The binder covered a patch made mostly of loops, with a few neighboring strands, on a fimbrial protein from Enterobacteriaceae. It was an antibody Fv whose heavy chain lay against a run of small and polar loop residues, while its light chain set aromatic side chains on a more hydrophobic area alongside. All structures and binding effects described here came from a model, and none was measured in an experiment.

Target sequence: MKKSILASVIALGMVSGLAQAAGNEVQFVGSVVATTCDLEASGTGSDAGLVKNIIELGQTKINTPGKEVTFAFKPVNNAQNQQNQQNCEQLAGSNSKVVLTWNSNAFDGQNGLGAISGAASDAFVTVQALNADTNNNVVMLTSGDSQEFAAAKLASDGLQYKAQLVGKTQPGDFQTASKFTVHYK

Starting design: VH: QVQLVQSGAEVKKPGASVKLSCKASGYGLTKVKAHWVRQAPGQSLEWLGWIRPNSDKAQYSQKFQDRVTITRDTSARTSYMELSSLRSGDTAVYFCARPLLNPLSNYFAYWGKGTLVTVSS VL: DIQMTQSPDSLAVSLGERATINCKSSQSLFFGYNKKDQLAWYQQKPGQPPKVLIYWASNRASGVPDRFSASGSGTDFTLTISSLQAADVAVYYCHQSLSSAPTFGQGTKVEIK

Structure prediction before any mutation:
């Protein structure tokens, strides 16, 4: 049995629509697709993490940018989901575009993703795409920011990003998060 | 096109509270922190606090943290500042202010016209 | 909190002459990420809100005349009006945004002599 659109919607589509609409508008966002490709994020090369969708940024000093950590969204590939690999290959062979939309209450319009927890309360994380067709090499500042990629990248390097923790005036632990939504066009 | 519209002047007695509003119009102003700043007659500007555009996370001036609360109604594009336990020294013009929607542009590019709060017995 | 101290508290300058305002911070305003000092200058005329003149210590904001210039780094900053005009009579404030609790200097009143 094919991995259902339900599993793709649970992993990806259900997190979209967290942005509040301006004015007298409520946004309801999601996707309906003929074929879906489930994605997961992990560090690349020497930045590879042990846990999917967790990007380890290391340590930095007060008033100091940390190291740039590269990561990529790639097809989920496990023994229980062989159909996902085939779906991703089908999309990668098409003229489709992949749009990745980011939503977080931690975006602040100036820095990027601010702290959700930890004593380093004025630190922030910058996130930017490295191989997008739109908004490439642009630090995301607001909830709803998106990047568009050629679907062919799902069969090669993945949808590539870099992240960087930037220390300000407060030391301590730091954690932030963003939801992502994937749709194909 | 871009502006911050503040609520009207208030006259209050000592011990009361005041809640001021600041409505943002124009693209981008609802995506940045909302700041509040006050100025007593003949005095300097005093920062009171800010609130995030997308959550209830706020930070307050140490001097005012026990008496100030900043809230938001994102659907109305409005920030609120409430100051409690008013005293005569709280007589001031209260401004809302916002930075640009630009990387690391944390200076206050946009200001409301101010709301005069008078505290008198 | 980062304290901001301006000098002088007031100054009187003849039309067409140079006005110089100093601002000192209690700690460096240099931000290692963008390599800019997080210092702004504002002009405030009576009955009006402040208006930004300078950001990142030396960058003129859009629409600000080139007679306004600023310099400095670390803890010491200067605003200069190269040729004072009647429209420049105002109170001037420096402002730090390095910390998440931004603070203002006490202000400098500029008058025509």
């Amino acid at each position: 049995m094919k991995k259902s659109i339900l599993a793709s919607v649970i992993a990806l589509g259900m997190v979209s629509g967290l942005a509040q609409a301006a004015g007298n508008e409520v946004q309801f966002v999601g996707s309906v697709v003929a074929t879906t490709c489930d994605l997961e994020a992990s560090g690349t090369g020497s930045d590879a993490g042990l846990v999917k969708n967790i990007i380890e940024l290391g340590q930095t000093k007060i008033n100091t940018p940390g190291k740039e950590v590269t990561f990529a969204f790639k097809p989920v590939n496990n023994a229980q989901n062989q159909q996902n690999q085939q779906n991703c290959e089908q999309l990668a062979g098409s003229n489709s575009k992949v749009v990745l939309t980011w939503n977080s209450n931690a975006f602040d319009g100036q820095n990027g993703l601010g702290a959700i927890s930890g004593a380093a309360s004025d630190a922030f994380v910058t996130v930017q795409a490295l191989n997008a067709d739109t908004n490439n090499n642009v630090v995301m500042l607001t909830s709803g920011d998106s990047q568009e990629f050629a679907a062919a990248k799902l069969a090669s390097d993945g949808l590539q990003y870099k992240a960087q923790l930037v220390g300000k005036t407060q030391p301590g632990d730091f954690q932030t998060a963003s939801k992502f939504t994937v749709h194909y066009k | 096109q871009v502006q911050l519209v503040q609520s009207g002047a208030e006259v209050k007695k000592p011990g009361a509270s005041v809640k001021l509003s600041c409505k943002a119009s124009g693209y981008g102003l609802t995506k940045v922190k909302a700041h509040w700043v006050r100025q007593a007659p003949g005095q300097s500007l005093e920062w009171l606090g800010w609130i995030r555009p997308n959550s209830d996370k706020a930070q307050y001036s140490q001097k005012f943290q026990d008496r100030v609360t900043i809230t938001r109604d994102t659907s109305a594009r409005t920030s609120y500042m409430e100051l409690s336990s008013l005293r005569s020294g709280d007589t001031a013009v209260y401004f809302c202010a916002r930075p640009l929607l630009n990387p690391l542009s944390n200076y206050f590019a946009y200001w409301g016209k101010g709301t005069l709060v008078t505290v008198s017995s | 909190d980062i304290q901001m101290t301006q000098s002088p508290d007031s100054l009187a300058v003849s039309l067409g002459e140079r006005a110089t305002i100093n601002c000192k911070s209690s700690q460096s305003l240099f931000f290692g990420y963008n390599k800019k000092d997080q210092l702004a200058w504002y002009q405030q005329k009576p009955g009006q809100p402040p208006k930004v003149l300078i950001y990142w210590a030396s960058n003129r904001a859009s629409g600000v005349p080139d007679r306004f210039s600023a310099s400095g780094s670390g803890t010491d900053f200067t605003l200069t009006i190269s040729s004072l005009q009647a429209a420049d009579v105002a109170v001037y404030y420096c402002h730090q945004s390095l910390s998440s609790a931004p603070t203002f200097g006490q202000g400098t009143k500029v008058e025509i002599k």

Residues are numbered sequentially along each chain, not by an antibody numbering scheme. Binder residues are marked heavy or light, and all others belong to the target. At the start, heavy CDR-H3 ran along target G109, Q110 and N111, CDR-H2 met N105, G114 and A115, and light CDR-L1 covered P65, F124 and V166. Each step was made on the current lead, the best design up to that point, and compared with it.

The first step, heavy R52H in CDR-H2, left predicted binding about the same. The arginine had rested on target G114 and hydrogen-bonded to the backbone of A115, whereas the shorter histidine only brushed N105 through D108. Heavy S105 gained a backbone hydrogen bond to Q110, while heavy V32 and N106 lost their packing on Q110 and heavy S55 lost target N105. The gains and losses may have offset each other, and the starting design remained the current lead.

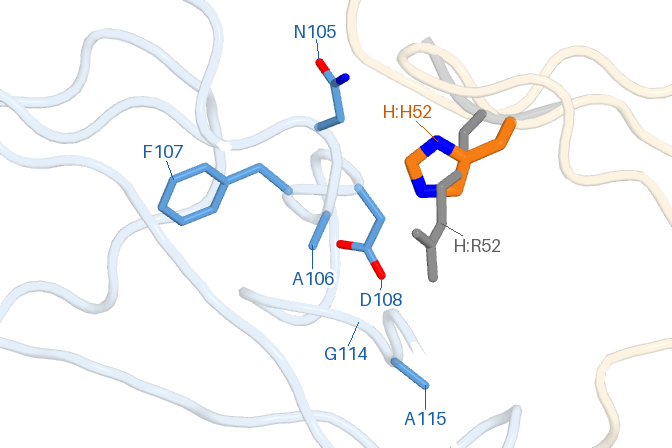
Heavy R52H beside target N105 to D108, G114 and A115, with the old side chain in gray, the new one in orange and target residues in blue. Dashes in these pictures mark polar contacts in a single prediction; only those that persist from model to model count as bonds in the text.

With heavy S55T, also in CDR-H2, the design was far less likely to bind, by the model. The serine had sat against target N105, and with threonine the model could not place the antibody reliably. An extra methyl group on the beta carbon might have crowded the site or strained the loop, but there were no dependable contacts to check this against. Serine stayed.

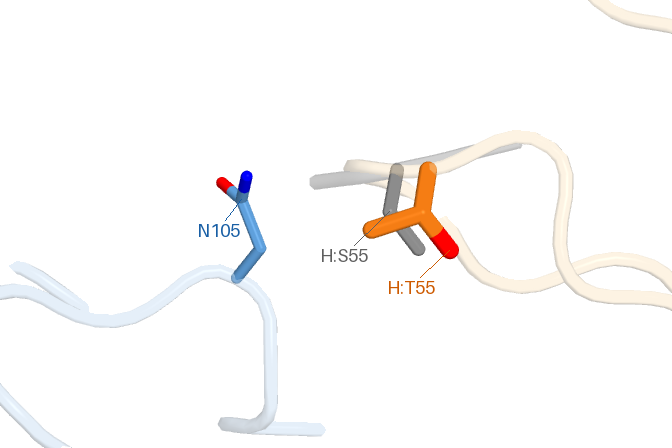
Heavy S55T and target N105.

Heavy V32Q in CDR-H1 had a strongly negative predicted effect. Valine had fitted against target G109 and Q110, and the glutamine variant gave no trustworthy arrangement of the complex. A glycine lets a partner come close to the main chain, so a compact nonpolar side chain plausibly suited this spot better than a longer polar one. The change was dropped.

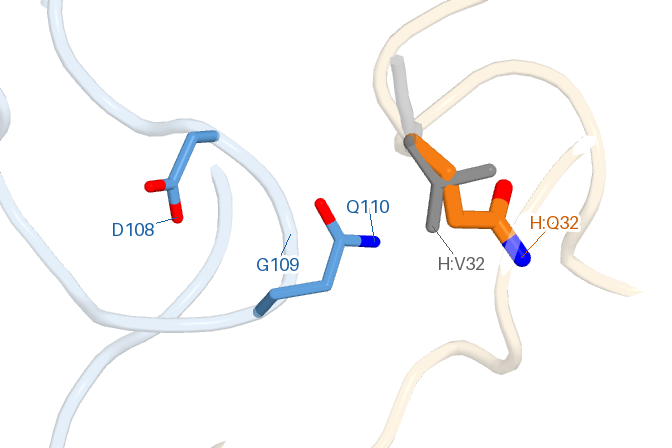
Heavy V32Q near target D108, G109 and Q110.

After heavy P103H in CDR-H3, the antibody was predicted to bind much more tightly. Proline had packed only against target L141. Histidine kept that contact, extended to N111 and V139, and hydrogen-bonded to the backbone of Q110, while heavy K33 came to rest on D108. A flat ring with polar nitrogens seemed well matched to a site where hydrophobic side chains bordered exposed backbone. This design became the current lead.

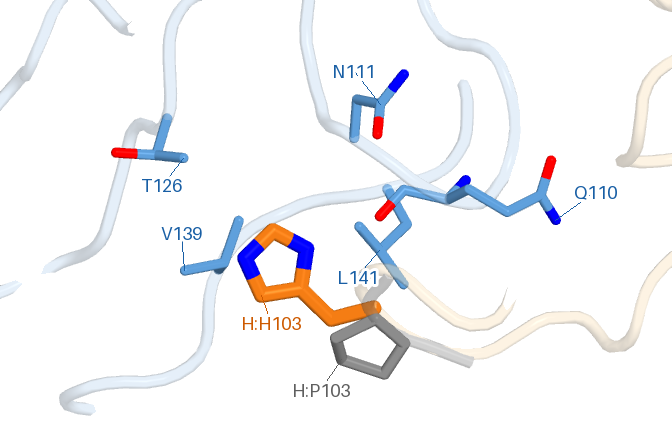
Heavy P103H among target Q110, N111, V139 and L141.

Light L98I in CDR-L3 made little difference to predicted binding. Both residues hydrogen-bonded through their backbone to target K168, although isoleucine lost leucine's packing on T169. The main-chain bond probably mattered more here than the exact shape of the side chain. Leucine was retained.

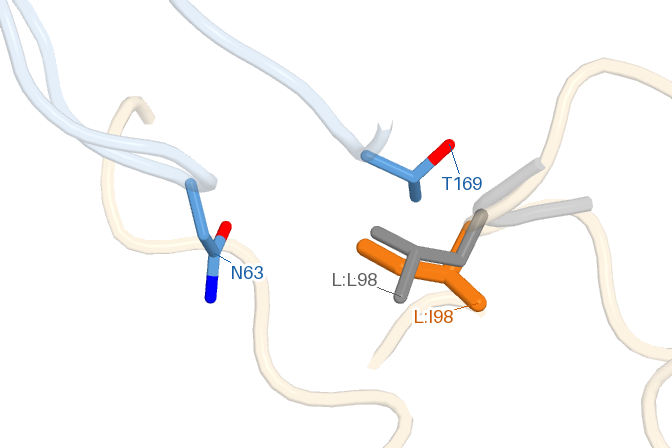
Light L98I with target N63 and T169.

The design carrying heavy P53S in CDR-H2 was predicted to bind much more weakly. Proline had lain against target D108, and serine made no lasting contact with the target. Heavy K33 also lost D108, and heavy R52 lost G114. New hydrogen bonds from heavy R52 and N54 to the backbone of target N105 and F107 did not compensate. The rigid proline may have held the loop in a shape that supported its neighbors, and it stayed in the current lead.

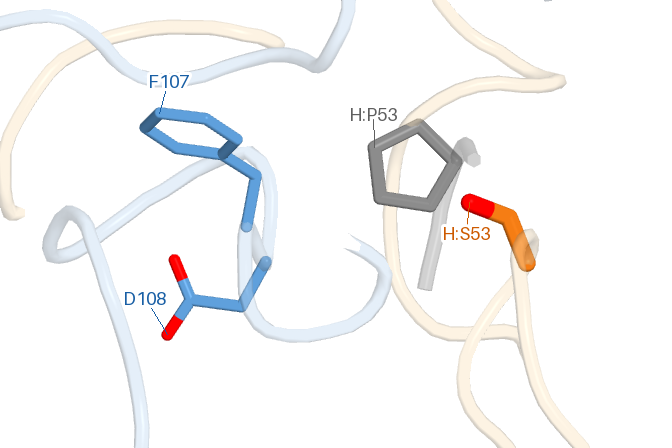
Heavy P53S next to target F107 and D108.

For heavy K57Y, farther along CDR-H2, the predicted effect was neutral. Lysine had only grazed target A115, and tyrosine made similarly faint contact with A115, I116 and S121. Heavy R52 picked up packing on A106. The ring apparently found little to settle against at this edge of the interface, and the change was not kept.

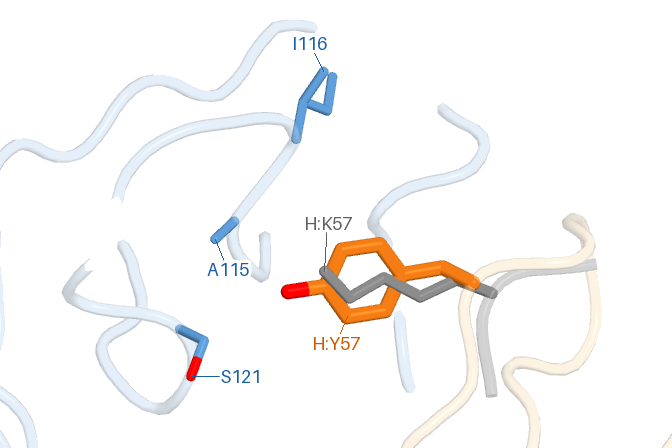
Heavy K57Y near target A115, I116 and S121.

Heavy N54Y, in the same loop, made the design more likely to bind, by the model. Asparagine had packed on target N105 alone. Tyrosine covered N105, F107, T142 and S143 and formed a hydrogen bond to the backbone of S143. It thus spanned separate target loops, and the benefit probably came from pairing a broad ring with a polar tip. The variant took over as the current lead.

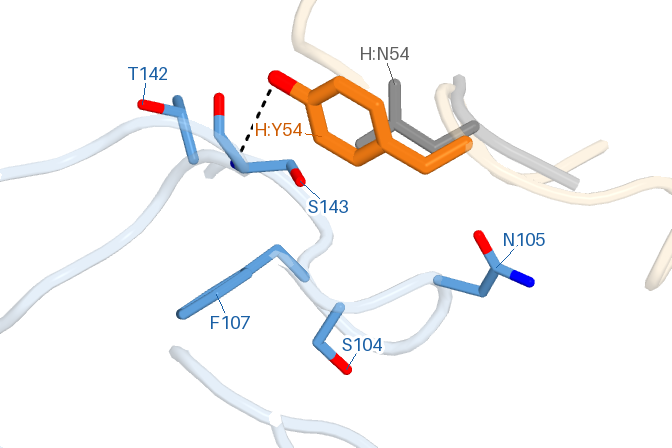
Heavy N54Y with target N105, F107, T142 and S143.

The next step combined heavy P53R with light Y33A in CDR-L1, and the predicted effect was strongly negative. Heavy P53 had packed on target D108, and light Y33 on P65, F124 and V166. With both replaced, the model found no convincing binding position. Losing the proline had already been costly with serine, and alanine could hardly cover the hydrophobic patch as tyrosine had, so either change could have been responsible. Neither was carried forward.

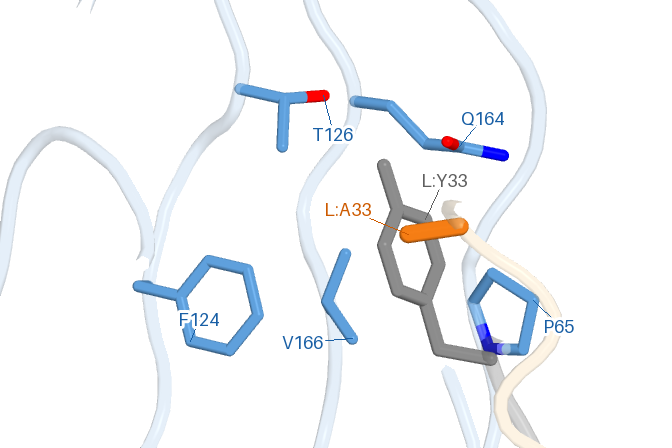
Light Y33A with target P65, F124, T126 and V166.

Heavy K31S in CDR-H1 left the antibody predicted to bind more weakly. Serine still packed on target T142, as lysine had, and the only contact lost was elsewhere, between heavy L104 and target N111. Lysine's length or charge may have helped, but the contacts did not clearly explain the decline. The current lead kept its lysine.

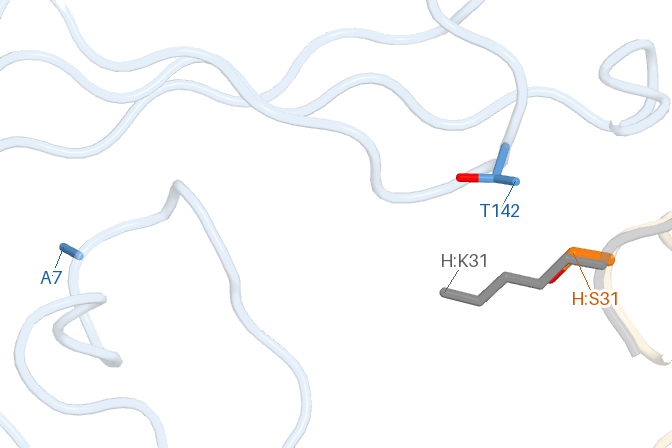
Heavy K31S with target A7 and T142.

With heavy K57R, the design was about as likely to bind as before, by the model. In the current lead, this lysine now hydrogen-bonded to the backbone of target A115. Arginine kept that bond, added packing on A115 and bonded to the backbone of I116 as well. The extra contacts brought no clear benefit, which fitted the earlier tyrosine result and suggested a tolerant position. Lysine remained.

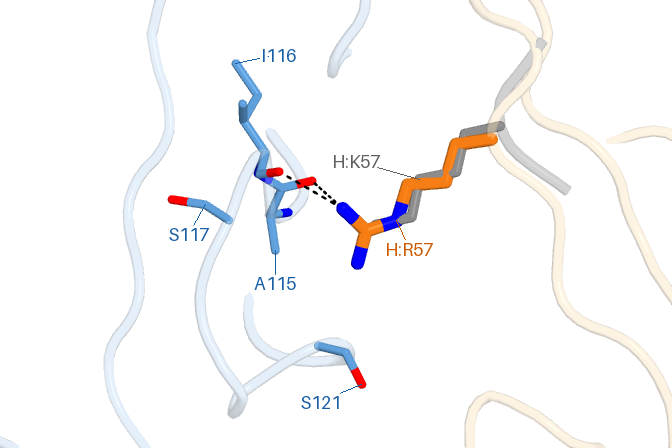
Heavy K57R alongside target A115, I116, S117 and S121.

When heavy S105R in CDR-H3 was paired with light Y33I, the antibody was predicted to bind far more weakly. At heavy position 105, serine and arginine alike scarcely reached target Q110. Isoleucine at light position 33 kept P65 and V166 and added T64, but lost F124. Giving up that aromatic pairing was a plausible cause, although a bulky, charged arginine could also have disturbed CDR-H3. Both changes were discarded.

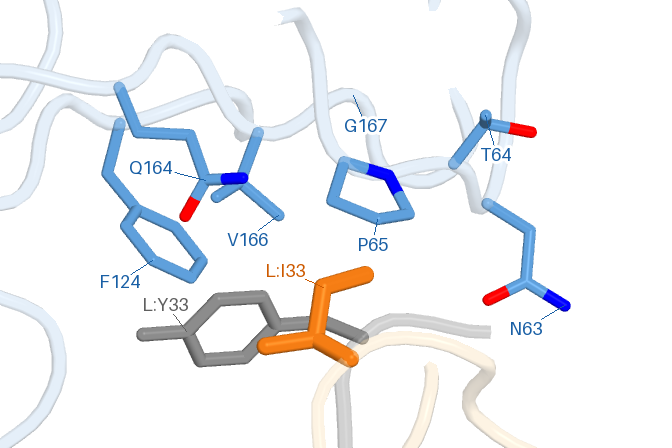
Light Y33I among target T64, P65, F124 and V166.

Heavy N102Q in CDR-H3 and light P102W in CDR-L3, made together, had a positive predicted effect. Glutamine kept asparagine's main-chain hydrogen bond with target G109, and neither proline nor tryptophan at the light position made persistent contact with the target. The differences appeared elsewhere: heavy K33 formed a salt bridge with D108, heavy N106 hydrogen-bonded to N111, and heavy L104 lost its packing on N111. The pair may have adjusted how the loops sat, but neither change could be credited alone. Both entered the current lead.

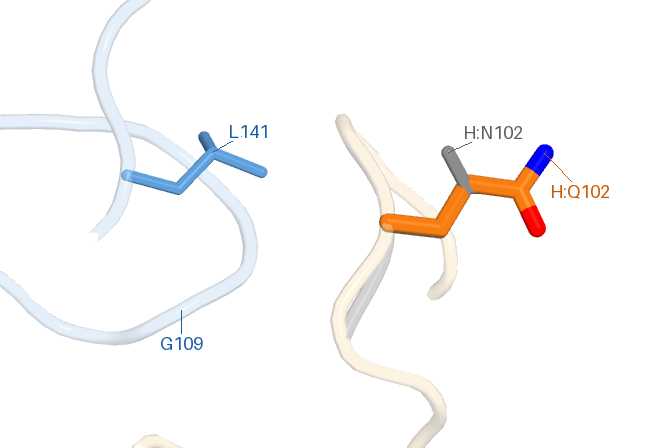
Heavy N102Q beside target G109 and L141.

Heavy L104G in CDR-H3 left predicted binding essentially unchanged. Glycine made the same backbone-to-backbone hydrogen bond with target Q110 that leucine had, while light Y33 lost contact with P65. That the whole side chain could go suggested this position worked mainly through its backbone. The change was not adopted.

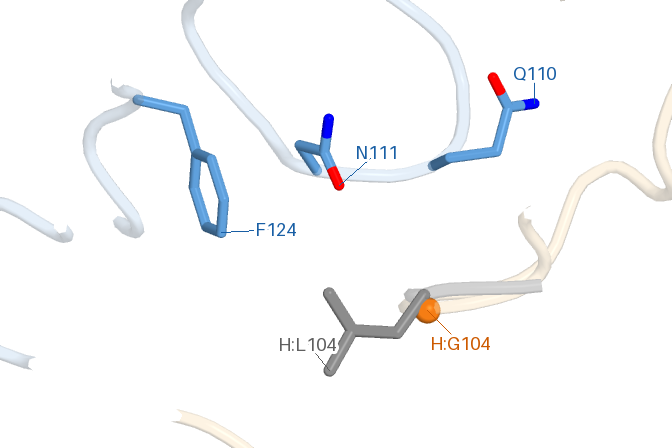
Heavy L104G near target Q110, N111 and F124.

The best design overall carried heavy N54Y, N102Q and P103H together with light P102W, and it was predicted to bind much more tightly than the starting design.

Final design: VH: QVQLVQSGAEVKKPGASVKLSCKASGYGLTKVKAHWVRQAPGQSLEWLGWIRPYSDKAQYSQKFQDRVTITRDTSARTSYMELSSLRSGDTAVYFCARPLLQHLSNYFAYWGKGTLVTVSS VL: DIQMTQSPDSLAVSLGERATINCKSSQSLFFGYNKKDQLAWYQQKPGQPPKVLIYWASNRASGVPDRFSASGSGTDFTLTISSLQAADVAVYYCHQSLSSAWTFGQGTKVEIK

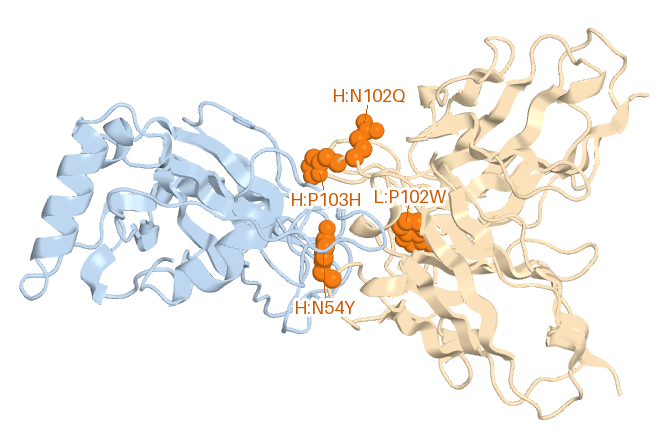
The whole final complex, with the target in pale blue, the binder in pale orange and the side chains that differ from the start as orange spheres.

The predictions favored a binder that gripped the target loop from D108 to N111. Heavy L100, Q102 and L104 supplied backbone hydrogen bonds to G109 and Q110, and heavy K33 offered a positive charge to D108. The clearest gains came from rings that could both pack and bond to the target backbone: histidine at heavy 103, by V139 and L141, and tyrosine at heavy 54, between N105 and S143. On the light side, the modelled interface placed the aromatic F31 and Y33 over F124 and V166, although Y33 was only ever replaced alongside another change.

The predictions also favored keeping compact valine at heavy 32, proline at heavy 53, serine at heavy 55 and lysine at heavy 31. They argued against enlarging heavy 32 or 55, replacing the proline at heavy 53, or shortening heavy 31. Heavy 52, 57 and 104 and light 98 tolerated the substitutions tried without benefit, so extra contacts at the edge of the site were not enough to improve predicted binding.